Q: The target is a DUF7149 domain-containing protein from Staphylococcus pseudintermedius.

Target sequence: MMSKEKLNTKAFQEIIAYYLNERLIYKNLEIKKVIITNGLSWFIIEAKEIEKYFFKNKNLIDLVTKFYNNQLSSNKTDFLYSEVIAPEIDKSIEKGITIAHFDLRHALKQGDKIEIKKII

Starting minibinder: GKKSKVPLHIKDEKTGETFDILVKLASKGAKEVMKKIVKQVKKLVKDDKEFDELVKLMKKLIKSFKELD

The predicted pose of the binder on its target:
Amino acid sequence: MMSKEKLNTKAFQEIIAYYLNERLIYKNLEIKKVIITNGLSWFIIEAKEIEKYFFKNKNLIDLVTKFYNNQLSSNKTDFLYSEVIAPEIDKSIEKGITIAHFDLRHALKQGDKIEIKKII
Amino acid sequence: GKKSKVPLHIKDEKTGETFDILVKLASKGAKEVMKKIVKQVKKLVKDDKEFDELVKLMKKLIKSFKELD
Repeated sequence: MMSKEKLNTKAFQEIIAYYLNERLIYKNLEIKKVIITNGLSWFIIEAKEIEKYFFKNKNLIDLVTKFYNNQLSSNKTDFLYSEVIAPEIDKSIEKGITIAHFDLRHALKQGDKIEIKKII
Repeated sequence: GKKSKVPLHIKDEKTGETFDILVKLASKGAKEVMKKIVKQVKKLVKDDKEFDELVKLMKKLIKSFKELD
């Protein structure tokens, strides 16, 4: 499960793949954020961060584009997630990608304010 | 691949601005967790505009995944 201690999970890999598919194949420029949540824990990444660390990576984009156009020898999504996207997630974390996080159990229990405008 | 890859279309009711978000539900029980939060929060938290917006988003997610099941 995705946590502050373990960010590079299948969920993160999947949401990056979904974003890139929308951007590259469907030409969708309207996505502002991606959100990963189990209902209590919420991770939010701005589209500008995904553009910076993933979309501007030409080698990654070439591979992902070929994958969705069926131009690679493997069309298994597990290859895309674990072999193509997961290493780039590690690099993005090392380089300081901004990922907003809150947990409703902790925030509500402690009376903390939730900055919900980052979600919407 | 899960059912959470469809972009959600969001309209900011105050500005009229529209945009998309992508949401991945990261556990099997996420829908049920959100249902409990929406139900219980109406009793416990009032007049918090930021939290009201999160509740609106949760309601959209619950509906979206019900239709995809």

All structures and binding effects here are computed rather than measured.

Binder loop residue S27 only grazes target M1 and N38. Does S27→T weaken the interaction?

A: Yes, it is predicted to. The binder sits differently, and T27 keeps no steady contact. Such marginal contacts don't explain the loss.

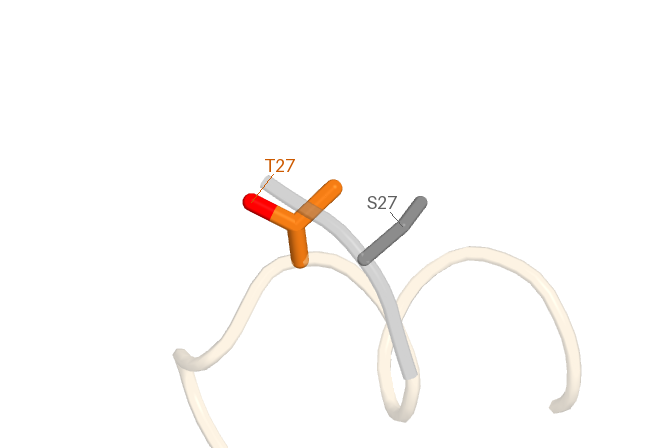
S27→T, with the old side chain gray and the new orange; target residues, blue in close-ups, are too distant to appear. Dashes in these pictures mark polar contacts in a single prediction; a bond that most other predictions lack is treated as absent in the text.

Q: On the binder's second strand, K24 lies against target A11 and I15, salt-bridges E14 and pairs backbones with I35 and T37. Binder loop residue A26 also bonds to that T37 backbone. Do K24→Q and A26→V together improve or spoil binding?

A: They spoil predicted binding. The pose changes, with Q24 against target E30 and V26 holding nothing. Losing the salt bridge may contribute, but neither mutation is isolated.

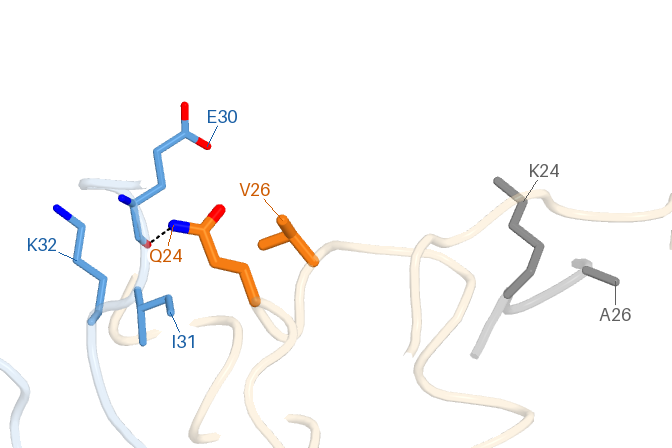
K24→Q and A26→V, with target E30, I31 and K32.

Q: F19, on the same binder strand, rests against target K32 and I120. Would F19→L be a gain or a loss?

A: A predicted loss. The binder shifts, and L19 merely brushes target I36. A flat ring probably covers the hydrocarbon stem of target K32 better than leucine can.

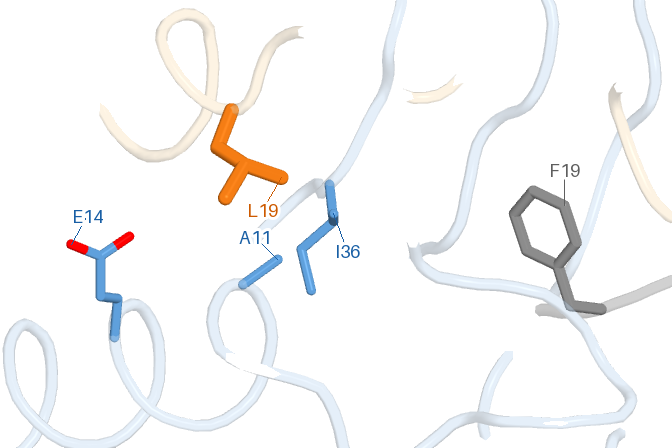
F19→L, with target A11, E14 and I36.

Q: A30, in the binder's first helix, touches target N38. Which way does binding move with A30→F?

A: Sharply downward in the prediction, with no reliable bound arrangement. The ring is probably too bulky where this helix meets the target loop.

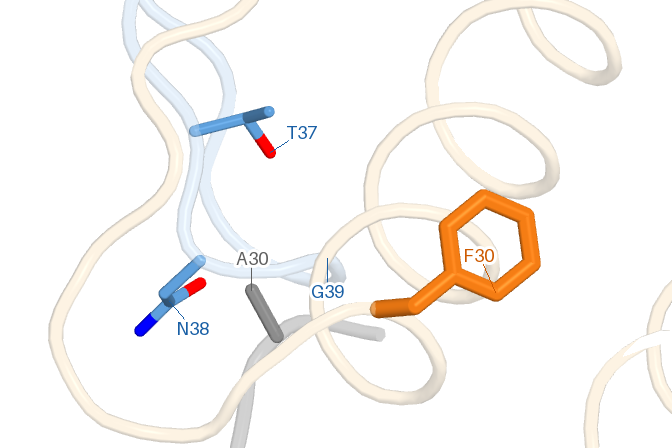
A30→F, with target T37, N38 and G39.

Q: Binder A26 bonds to the backbone of target T37, and M58, in the binder's second helix, leans on target W42. Do A26→V and M58→A strengthen the hold?

A: No, predicted binding is far weaker, and no convincing complex forms. Alanine may leave the tryptophan uncovered, or valine may strain the loop; the effects can't be separated.

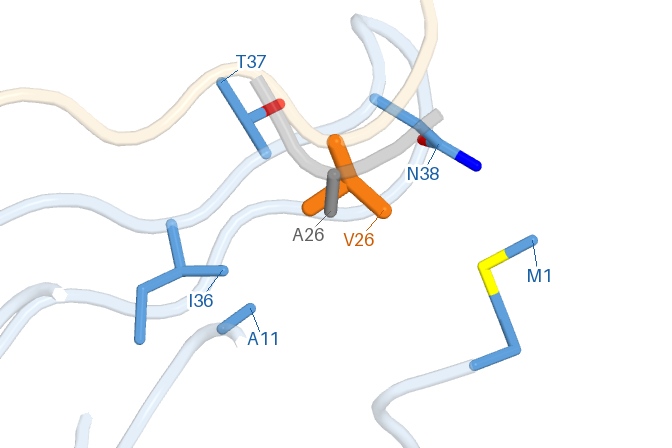
A26→V, with target A11, I36, T37 and N38.

Q: Back at binder A30, beside target N38, does A30→L weaken the interaction?

A: Yes, the modelled interaction weakens. The binder repositions and L30 finds no lasting partner. Like phenylalanine, leucine seems to need more room than this spot offers.

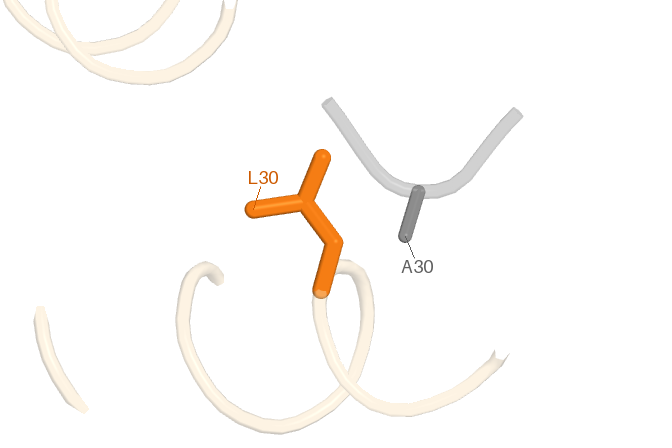
A30→L, with no target residue near enough to draw.

Q: L54, in the binder's second helix, nestles among target W42, F102, L104 and I116. Does L54→R tend to improve or spoil binding?

A: It is predicted to spoil it badly, leaving no dependable pose. Burying a charge among these nonpolar side chains is probably too costly.

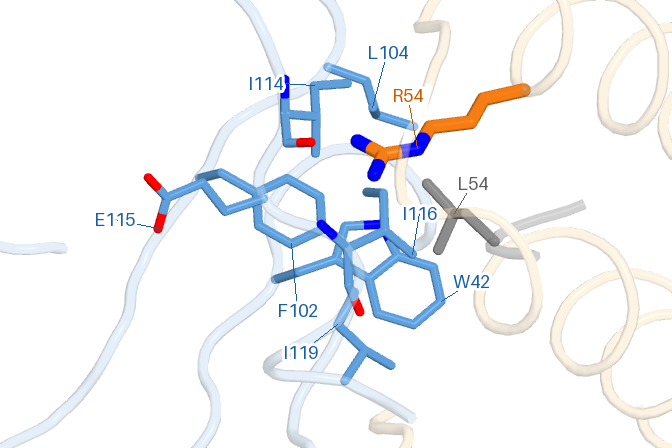
L54→R, with target W42, F102, L104 and I116.

Q: On the binder's second strand, E17 has no steady contact, while F19 meets target K32 and I120. Would E17→W with F19→N be a gain or a loss?

A: A computed loss. In an altered pose, W17 reaches target T37 and N38, while N19 holds nothing. This fits a preference for a ring at binder position 19, though the tryptophan may share the blame.

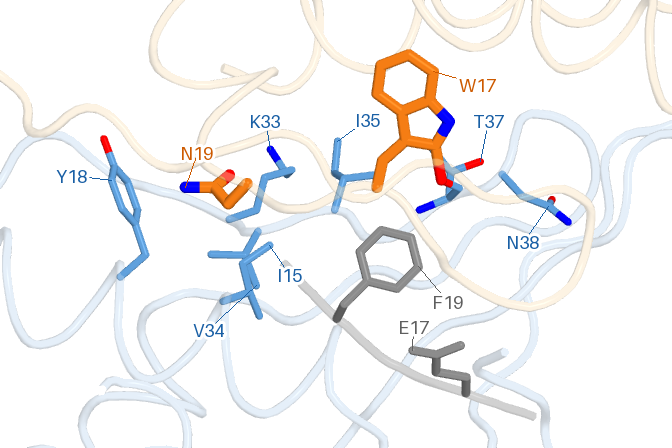
E17→W and F19→N, with target I15, Y18, I35, T37 and N38.

Q: Another variant pairs E17→R, at that unengaged position, with F51→R in the binder's second helix, where F51 touches target L104, L108 and I114. Which way does binding go?

A: Steeply downward in the model, which cannot place the binder with confidence. Arginine on a hydrophobic patch is a likely cause, but the charge reversal on the strand could also matter.

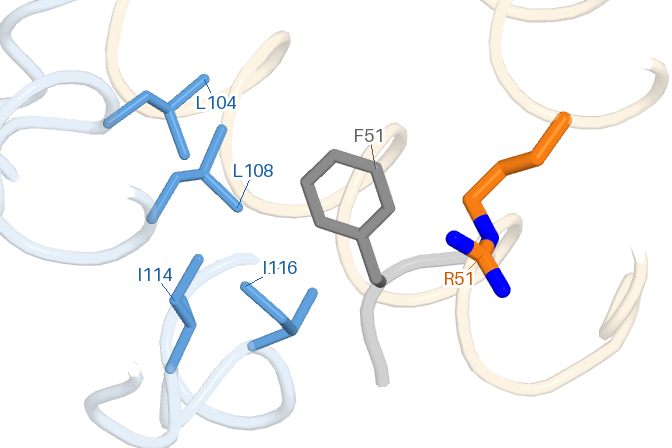
F51→R, with target L104, L108, I114 and I116.

Q: K5, on the binder's first strand, lies against target Y18. Does K5→I strengthen the hold?

A: Yes, predicted binding strengthens, and this variant replaces the starting design as the parent sequence. I5 touches target E14 as well as Y18. Binder I21 also gains target I35, and binder K24 gains target I36. Isoleucine favors strands and may steady the sheet while offering the target helix a nonpolar surface.

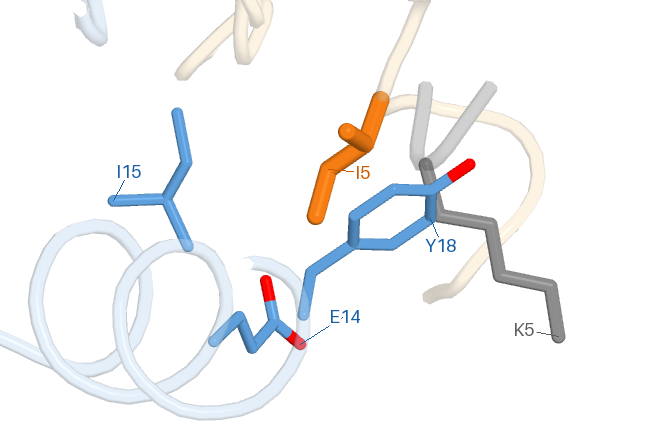
K5→I, with target E14, I15 and Y18.

Q: On the binder's second strand, L22 sits among target I15, Y18, Y19, I31 and V34, pairing backbones with K33 and I35. Binder V23 touches target I35. Do L22→V and V23→I weaken the interaction?

A: Yes, they are expected to. V22 keeps the backbone bonds but loses target Y19 and V34, while I23 still touches target I35. Binder I21 and L61 lose target K33 and W42, respectively. Valine seems too short for the pocket, although its effect isn't isolated.

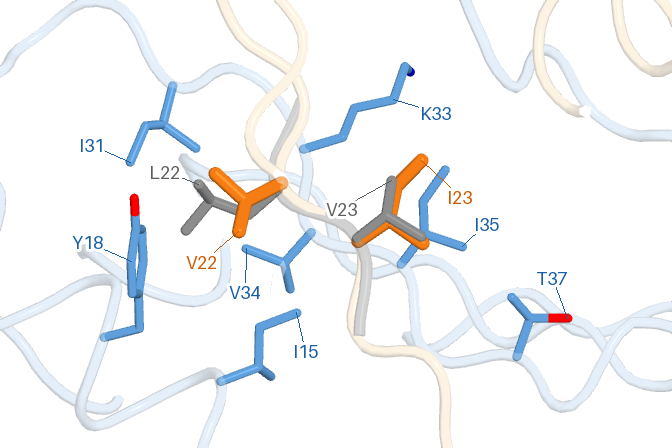
L22→V and V23→I, with target I15, Y18, I31, V34 and I35.

Q: P7, on the binder's first strand, now only skims target Y18. Does P7→L improve or spoil binding?

A: It greatly spoils predicted binding. The binder docks differently, with L7 against target I15, Y18, Y19 and V34 and backbone-bonded to K33 and I35. That is binder L22's place in the parent sequence, so the added leucine may encourage a competing strand pairing.

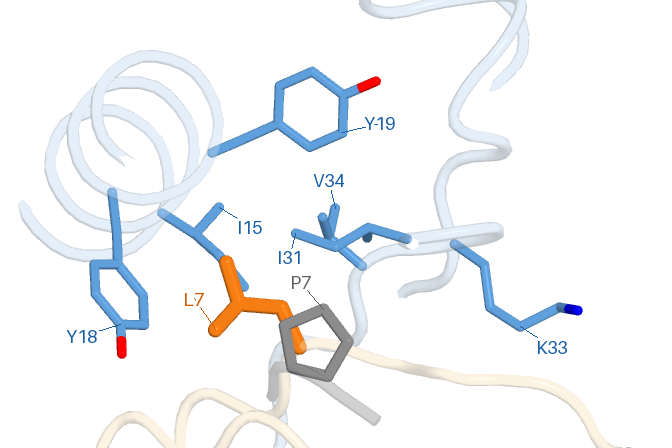
P7→L, with target I15, Y18, Y19, K33 and V34.

Q: Binder K24 now touches target A11, I15 and I36, besides its salt bridge and backbone bonds. Would K24→N be a gain or a loss?

A: Neither, by prediction, so the parent sequence keeps K24. N24 retains the backbone pairing and target I15, and hydrogen-bonds to target E14 and the A11 backbone. These bonds apparently make up for the salt bridge, so charge loss alone is unlikely to explain the earlier glutamine variant.

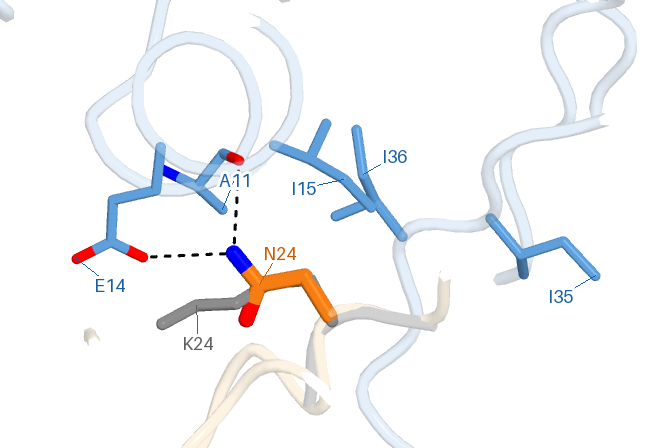
K24→N, with target A11, E14, I15, I35 and I36.

Q: Binder loop residue V45 grazes target L108, and binder L54 fills the cluster of target W42, F102, L104 and I116. In which direction do V45→I and L54→F move binding?

A: Far downward, as modelled. F54 keeps only target I116, and I45 brushes target I114. Binder M34 gains target G39, and binder L44 gains target L108 and I114, without offsetting the loss. The ring probably fits the cluster poorly, though the loop mutation may contribute.

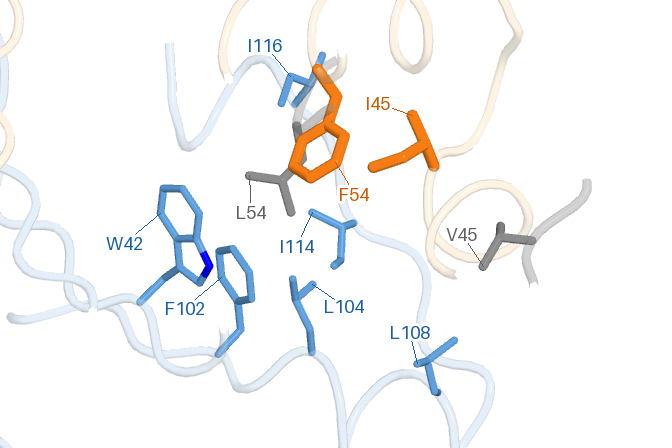
V45→I and L54→F, with target W42, F102, L104, L108, I114 and I116.

Q: Binder F19 now rests on target K32, and L61, in the binder's second helix, on target W42. Do F19→Y and L61→I strengthen the hold?

A: Yes, predicted binding strengthens, and both mutations join the parent sequence. Each residue keeps its partner, while binder V23 and L57 lose target I35 and W42, respectively. The ring and the nonpolar contact are preserved, but the contacts don't explain the gain, and neither mutation can be credited alone.

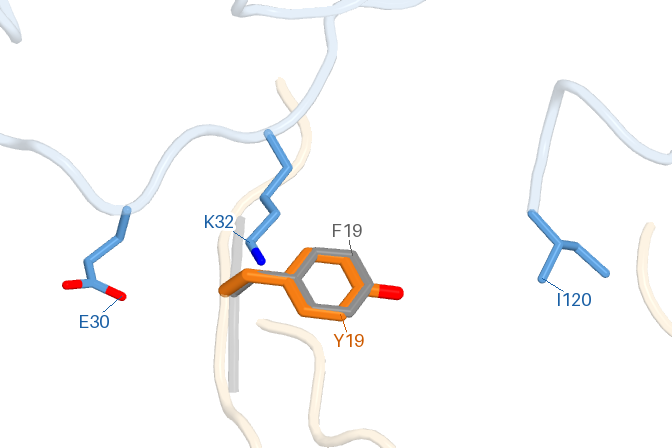
F19→Y, with target E30, K32 and I120.

Q: Neither K2, in a binder loop, nor K36, in its first helix, steadily touches the target. Do K2→N and K36→D weaken the interaction?

A: No, the computed interaction is essentially unaffected, and neither is kept. N2 just brushes target E14 and Y81, and D36 stays free, so both are probably peripheral.

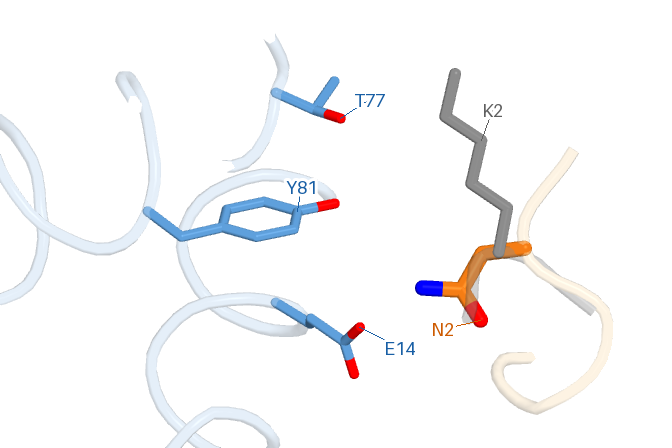
K2→N, with target E14, T77 and Y81.

Q: Q40, in the binder's first helix, also lacks a steady partner. Does Q40→D tend to improve or spoil binding?

A: It seems to do neither in the prediction, so the parent sequence stands. D40 is equally unengaged, which probably lets it tolerate the charge.

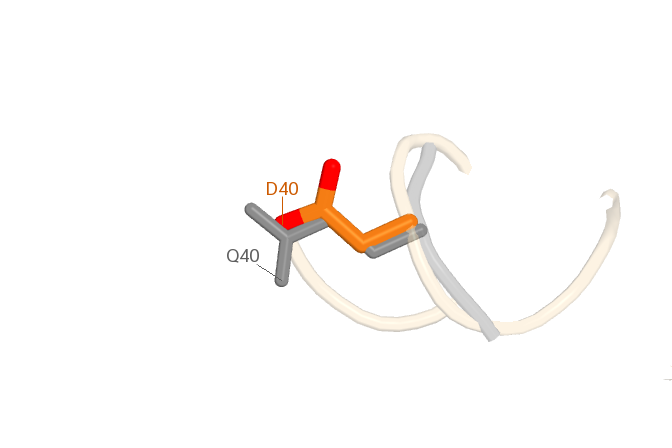
Q40→D, with no target residue near enough to draw.

Q: Binder A30 still touches target N38. Would A30→K be a gain or a loss?

A: A predicted loss. K30 makes no lasting contact. Target G39 and L40 trade binder V33 for binder I37, and binder M34 moves from target W42 to G39. All three larger replacements fare worse, suggesting that size is the problem.

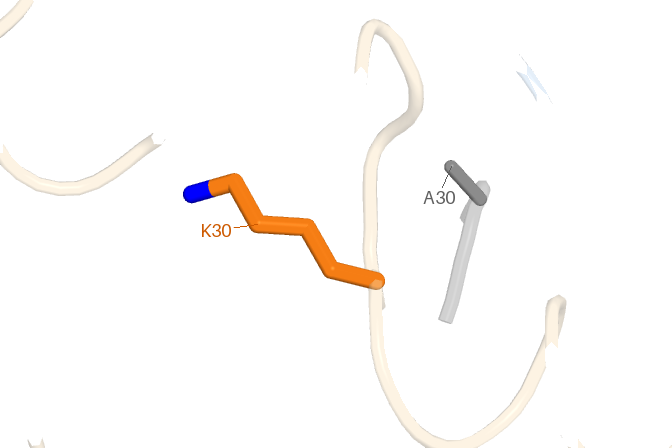
A30→K, with no target residue near enough to draw.

Q: Which design is best overall?

A: The one carrying K5→I, F19→Y and L61→I. Its interface is confidently modelled, and its predicted binding is far better than the starting design's.

Final sequence: GKKSIVPLHIKDEKTGETYDILVKLASKGAKEVMKKIVKQVKKLVKDDKEFDELVKLMKKIIKSFKELD

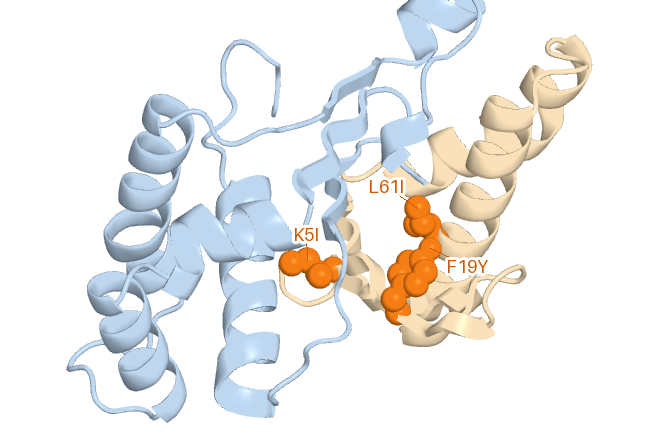
The final complex, target pale blue and binder pale orange, with binder I5, Y19 and I61 as orange spheres.

Q: What does this target want from a binder?

A: The predictions favor a strand and adjoining loop, binder D20 to A26, pairing backbones with the target between E30 and T37. Binder position 22 suits a leucine that fills the nonpolar pocket, 24 a lysine or asparagine that bonds to target E14, and 19 an aromatic ring against target K32. Isoleucine suits binder position 5, beside target Y18.

On the binder's helices, they favor a small residue at 30, leucine at 54 within the hydrophobic cluster, and nonpolar side chains at 34, 58 and 61 around target W42.

They disfavor bulk at binder position 30, arginine at 54 and a competing leucine at 7. Paired mutations also caution, less conclusively, against valine at 22 or 26, arginine at 51, phenylalanine at 54 and alanine at 58.